# Side-chain substitutions in a minibinder against a flavin reductase like domain-containing protein

The starting design was a 74-residue minibinder that laid its second and third helices against the target, a flavin reductase like domain-containing protein.

Target sequence: MHFTKARIAALEKHTRTHFINSLSGFKSANLIGTQDSQGNTNLSIVSSVIHLGAHPPLIGMIMRPHSVPRHTFENILATGVYTINHVNSAIYQQAHQTSARYDKNESEFAATGLTPEYLNEFSAPFVQQSRLKYAVKYIEHQHLAVNGTELVIGEIMDVYLDEAALQSDGFLDLQAIDTVAISGLDSYHSTNKLMRLPYAKK

Starting binder sequence: GMPKTADEFEAFLERWQKKYPDDKEIQRLAKRMLKSFRKYGSDSEVASYVKRFEYLAEMALERAARGESAGSSQ

Predicted starting complex, target first:
């Protein structure tokens, strides 16, 4: 089949949304833990977490443009800290439920049954049920004028992990801890590793 | 001009608190950001803290203006 730009633009809104969001492939599934200036917790699933560098250890994510203020983004700006928590096969339904609209005084932790966890005096909540999670210090954000999205950049501070994931060369085997992937907006997938390949050479 | 040191950032926050003494959001924001700065910040990050505070404080002022108008008409 072939979809031209004109054909894509002519799709019904919900059809186009599912179609376009599926094109980016399998994406990471992460819960972002934050806290507001009054101590209220927030938890939000994102599929836009990207690697920016190993040294310094930098991670990025896209905050989407739109009509409702994003409590996660405001909390990050106010506190300068957040957590990133891998979604696994035991909690993907609760993680998906964090995308629902909640009042700013209503914590997604309470609404979904996920448990906030405070580690090493870090001022943002982790997800207790997550098997791989890390503390992040806000560094900067960049406004992307083309569609009004915000690229948030953070430095990885502390990492907490199930030792079952850690291999002797430092590689974290996400399949061993049941970390899931997202396709589109709402499709969650277990993974089956094909192979770790050697460094590519001619 | 722009605050550059921890002491200048604290003074900047105090000026905002004195200008809006009855705005609970601005008072909480200033206290929270000062706590965050003391725990995680450094002098090289003061400009970032100032810009983030101004962004959030302007949003708080906009909410107060709308809420005060709506509360007066209710």

The binder's helix 2 ran from the target's Ser37 and Gln38, past Ala78 and Thr79, to the loop spanning Glu121 to Ser123. Helix 3 covered the target's helical residues Glu74, Leu77 and Ala78 and reached Lys137 and Tyr138 on a strand. All structures and binding effects here were computed, and only experiments could confirm them. Each candidate was built from, and compared with, the best design up to that point, called the working design.

## 1. M33F+E62L

The binder's Met33, on helix 2, rested against target Ala78, while Glu62, on helix 3, had no consistent partner on the target. Modeling suggested that, upon M33F+E62L, the binder lost affinity, and the pair was dropped.

Phe33 only grazed target Leu77 and Ala78, and Leu62 stayed out of contact. The binder shifted, gaining hydrogen bonds to the backbone of target Ile139 and His141 but losing those to Thr79 and Glu121. A rigid ring may have fitted less well than flexible methionine, although neither substitution was tested alone.

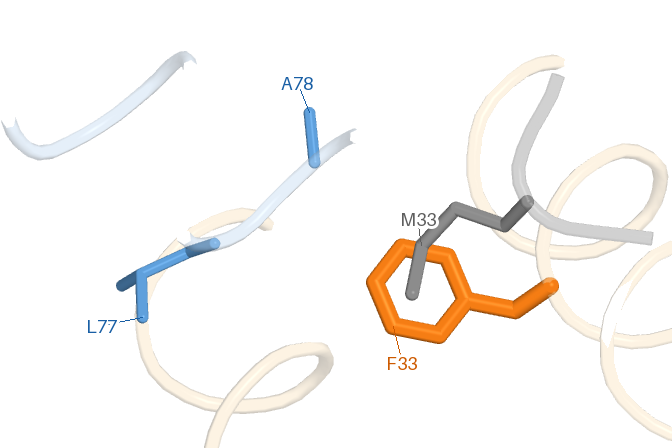
M33F beside target Leu77 and Ala78, with the old side chain in gray, the new one in orange and target residues in blue. These views use one predicted model apiece and draw its polar contacts as dashes; some don't hold up in repeat predictions, and the text doesn't count them.

## 2. F37L

Phe37, on the binder's helix 2, made no lasting contact with the target. All told, the F37L candidate was predicted to bind more strongly, and it became the working design.

Leu37 made no lasting contact either, so the interface did not explain the gain. One possibility is that leucine suited the packing between the binder's own helices.

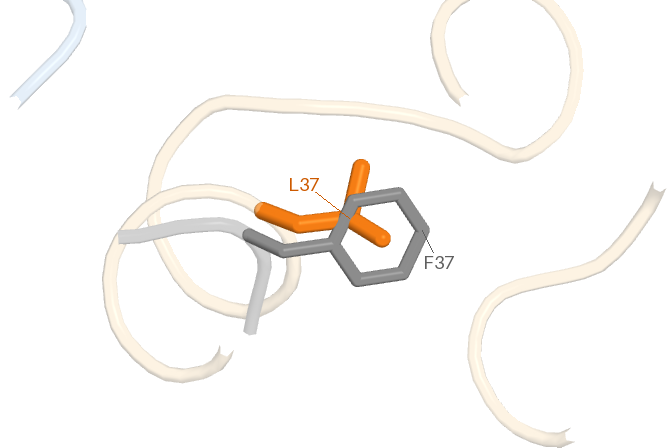
F37L, with no target residue near enough to be drawn.

## 3. K39R

The binder's Lys39, on helix 2, formed hydrogen bonds with target Ser123 and the backbone of Glu121. Grafting K39R onto the working design left its predicted grip about the same, so lysine stayed.

Arg39 kept both bonds and also leaned against Glu121. Both side chains are long, positively charged hydrogen-bond donors, and either apparently met the needs of this loop.

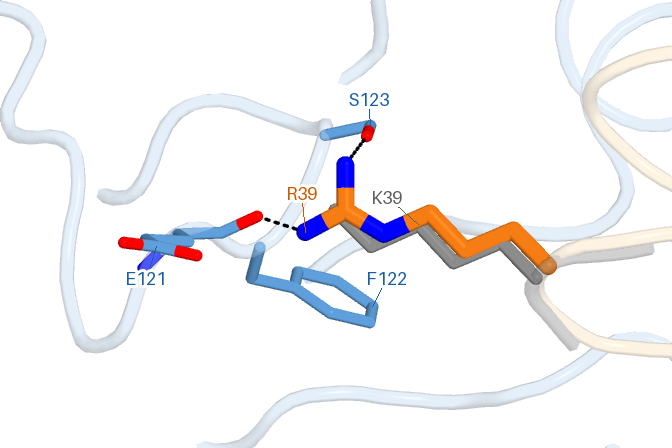
K39R beside target Glu121, Phe122 and Ser123.

## 4. R28A+M59L

The binder's Arg28, on helix 2, lay against target Gln38, and Met59, on helix 3, against target Glu74. In the R28A+M59L candidate, modeled binding was stronger than in the working design, and both substitutions were carried forward.

Ala28 only brushed target Ser37 and Gln38, while Leu59 preserved the Glu74 contact. Alanine favors helices, and leucine has less flexibility to lose on binding than methionine. Either could have helped, but their contributions were not separated.

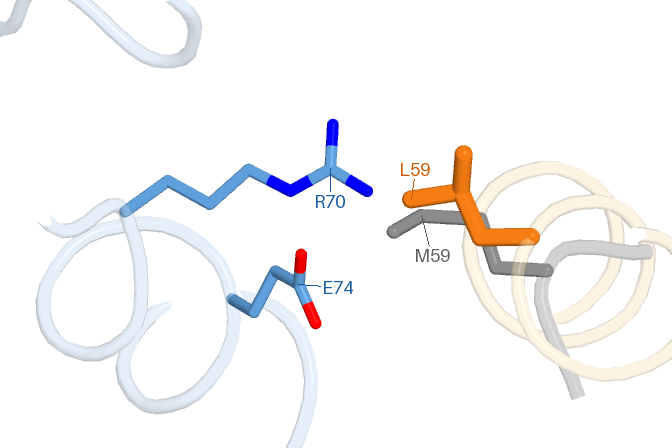
M59L beside target Arg70 and Glu74.

## 5. R32F

In the working design, Arg32 on helix 2 touched target Ser37 and Thr79. Predicted affinity for the R32F candidate went down, and it was set aside.

Phe32 touched the same residues, so a change of partners did not account for the loss. A broad aromatic ring may have been awkward against these small polar side chains.

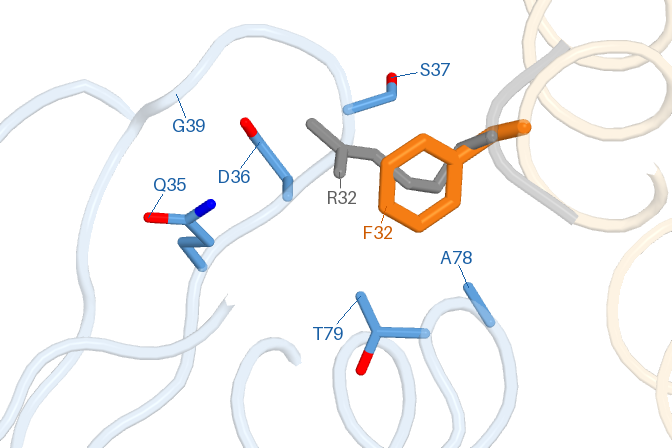
R32F among target residues including Ser37, Ala78 and Thr79.

## 6. S36Q+L59R

The binder's Ser36, on helix 2, sat against target Thr79 and hydrogen-bonded to its backbone, while Leu59 on helix 3 met target Glu74. Modeling suggested that S36Q+L59R cost the binder a great deal of affinity, and neither substitution was kept.

Gln36 still touched Thr79 but bonded to the backbone of target Ala78 instead, and Arg59 only skimmed target His66 and Glu74. The binder moved, gaining contacts with target His141 while its Leu29 and Met33 left Ala78. Glutamine may have been too long for the close approach serine allowed, though Arg59 could also have been responsible.

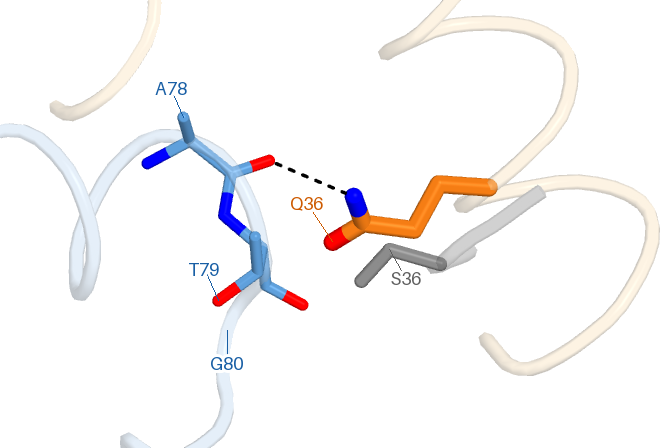
S36Q beside target Ala78, Thr79 and Gly80.

## 7. S48M

Ser48, on the binder's helix 3, made only glancing contact with target Tyr138. Overall, the S48M candidate was expected to bind more weakly, so serine remained.

Met48 made fuller contact with Tyr138, which did not explain the decline. Accommodating and ordering the longer side chain may have cost more than the contact returned.

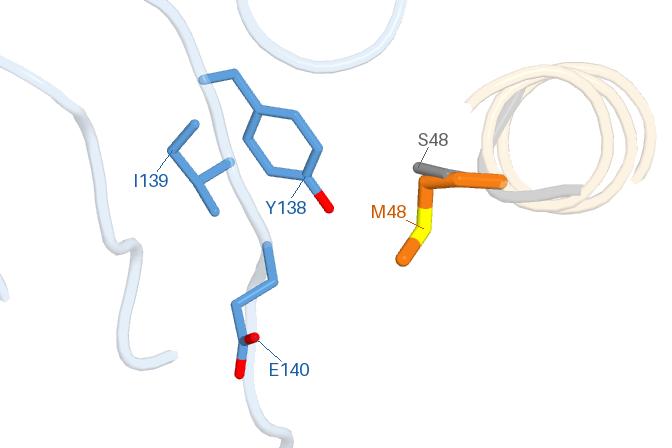
S48M beside target Tyr138, Ile139 and Glu140.

## 8. R32V

The binder's Arg32 still lay across target Ser37 and Thr79. Introducing R32V improved the computed grip on the target, and this candidate became the working design.

Val32 kept the Ser37 contact and gave up Thr79. Since phenylalanine had done worse than arginine, removing the charge or adding hydrophobicity was not a sufficient explanation. A compact, branched shape probably suited this spot.

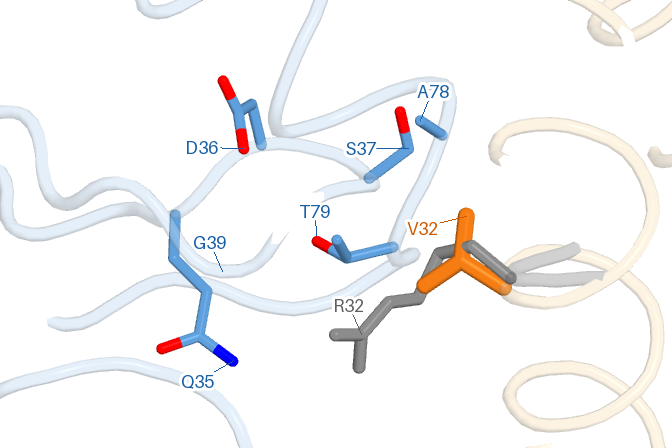
R32V among target residues including Ser37, Ala78 and Thr79.

## 9. L29Y

Leu29, on the binder's helix 2, rested on target Ala78. In the L29Y candidate, predicted binding was about as strong as in the working design, which kept its leucine.

Tyr29 also rested on Ala78, while the binder's Ala28 lost a contact it had by then made with target Ser37. The small methyl group of Ala78 perhaps offered a larger ring little more to cover.

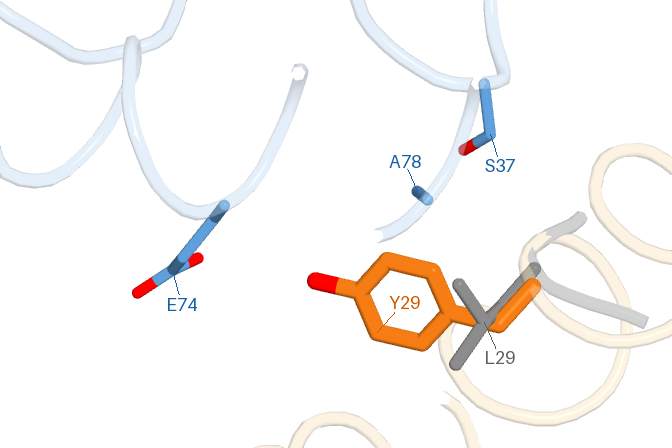
L29Y beside target Ser37, Glu74 and Ala78.

## 10. K24R

The binder's Lys24, on helix 2, just reached target Gln38. Predicted affinity for the K24R candidate stayed essentially level, and the substitution was not adopted.

Arg24 found no regular partner, and the contact between binder Ala28 and target Ser37 was again lost. This position was probably too peripheral for an exchange of positive side chains to matter.

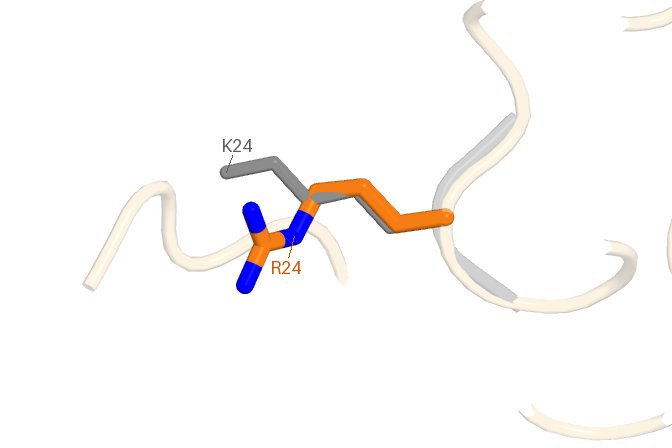
K24R, with no target residue close enough to appear.

## 11. Y40H

Tyr40, on the binder's helix 2, nestled against target Val81, Phe122 and Ser123. It hydrogen-bonded to the side chain and backbone of Ser123, and its own backbone bonded to target Lys137. Modeling suggested that, upon Y40H, the binder lost affinity, so tyrosine was retained.

His40 preserved only the Val81 contact and the backbone bond to Lys137. The smaller ring, lacking tyrosine's hydroxyl, apparently could not span the distance to the loop.

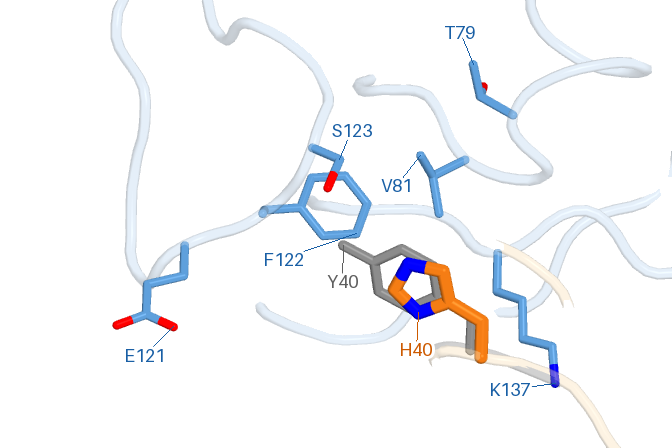
Y40H among target residues including Val81, Phe122, Ser123 and Lys137.

## 12. Y55I+L56A

On the binder's helix 3, Tyr55 touched target Leu77, and Leu56 fitted against target Glu74, Leu77 and Ala78. All told, the Y55I+L56A candidate was predicted to bind far more weakly, and it was discarded.

Ile55 still met Leu77, but Ala56 no longer engaged the target. Losing leucine's nonpolar cover over the target helix was the likelier cause, although a contribution from Y55I could not be excluded.

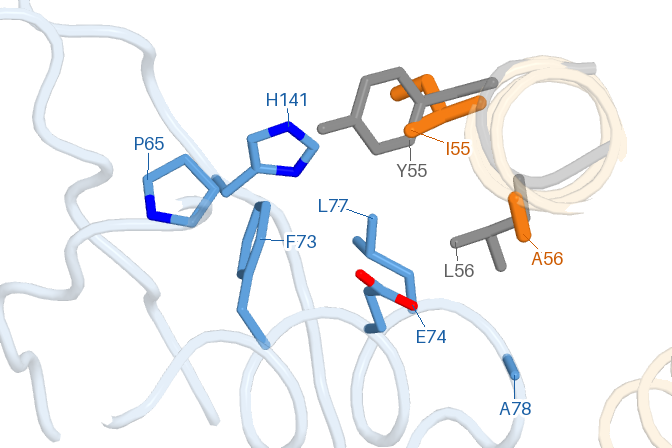
Y55I+L56A among target residues including Glu74, Leu77 and Ala78.

## 13. V32I

The binder's Val32, on helix 2, sat against target Ser37. Placing V32I in the working design left its modeled hold roughly unchanged, and valine stayed.

Ile32 touched Ser37 too, although the binder's Ala28 ceased to. Isoleucine and valine both branch at the beta carbon, which supported the inference that this shape fitted better than a long arginine or a broad phenylalanine.

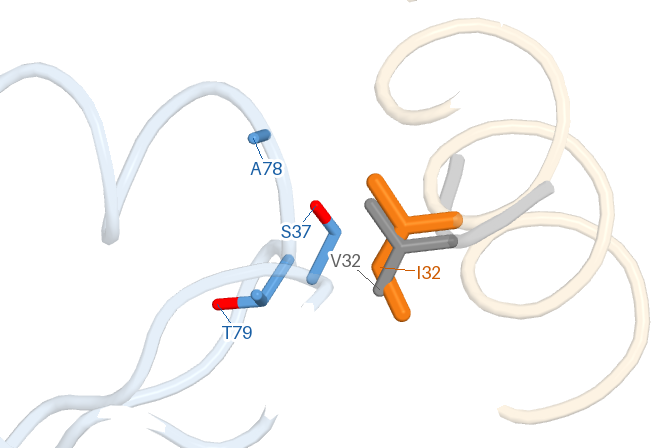
V32I beside target Ser37, Ala78 and Thr79.

## 14. E25V

Glu25, on the binder's helix 2, lay near target Glu74, bringing like charges together. In the E25V candidate, computed binding was about as strong as in the working design, so glutamate remained.

Val25 removed that pairing but formed no stable contact. The repulsion may have been mild to begin with, since water screens exposed charges.

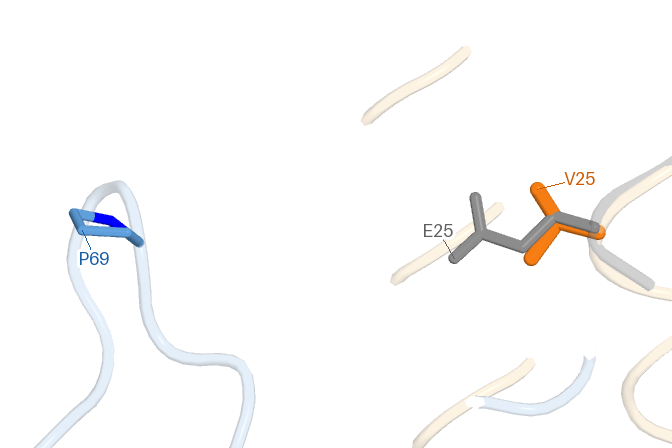
E25V shown with target Pro69.

## 15. E45R

The binder's Glu45, on helix 3, formed a salt bridge with target Lys137. Predicted affinity for the E45R candidate stayed about the same, and the working design was unchanged.

Arg45 lost the bridge but lay against target Ile139 and hydrogen-bonded to its backbone. The new interactions may have offset the loss, or the bridge may have contributed little.

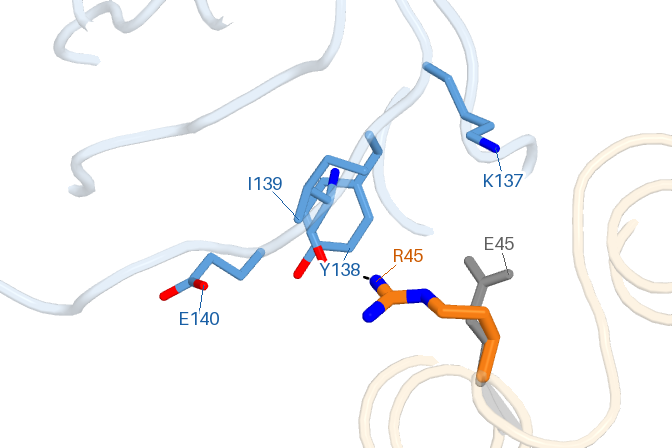
E45R beside target Lys137, Tyr138, Ile139 and Glu140.

## 16. R52D

Arg52, on the binder's helix 3, stretched along target Leu77 and Tyr138 and hydrogen-bonded to the Leu77 backbone. Modeling suggested that, upon R52D, affinity fell sharply, so arginine was kept.

Asp52 still touched Leu77 but lost the hydrogen bond and the Tyr138 contact. Elsewhere, target Ser123 lost its bond to binder Lys39 and its close fit with binder Tyr40. Short, negatively charged aspartate cannot donate a hydrogen bond to a backbone carbonyl, and losing that anchor plausibly disturbed helix 2 as well.

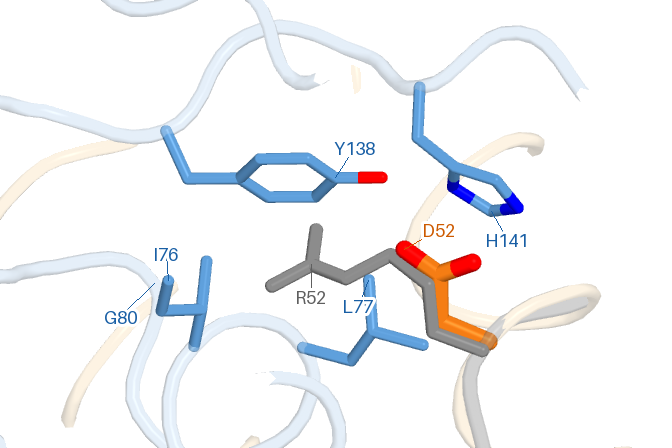
R52D among target residues including Leu77, Gly80 and Tyr138.

## The best design and what the target wants

The best design carried R28A+R32V+F37L+M59L. It was predicted to bind far better than the start, with a confidently modeled interface that also included a salt bridge from binder Arg63 to target Glu74.

Final binder sequence: GMPKTADEFEAFLERWQKKYPDDKEIQALAKVMLKSLRKYGSDSEVASYVKRFEYLAELALERAARGESAGSSQ

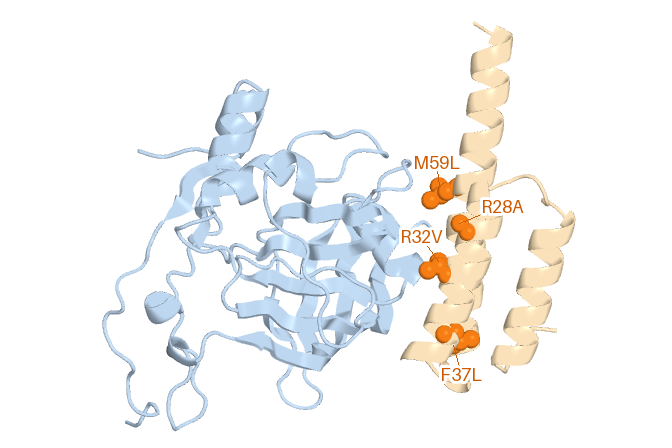
The whole final complex, with the target in pale blue, the binder in pale orange and side chains that differ from the start as orange spheres.

The predictions favored a binder that covered the target helix from Glu74 to Thr79, hydrogen-bonded to its backbone and reached the loop around Ser123. Single substitutions gave the clearest support to binder Arg52, a long hydrogen-bond donor, and Tyr40, a ring tipped with a hydroxyl. Paired substitutions suggested, less firmly, a small polar residue at binder position 36 and nonaromatic hydrophobic residues at 33, 56 and 59.

Around these positions, the predictions favored valine or isoleucine at 32, leucine at 37, and Ala28 together with Leu59. The substitutions tried at 24, 25, 29, 39 and 45 made little difference. The models argued against phenylalanine at 32, methionine at 48, and changes that shortened the side chains reaching the target from positions 40, 52 and probably 56.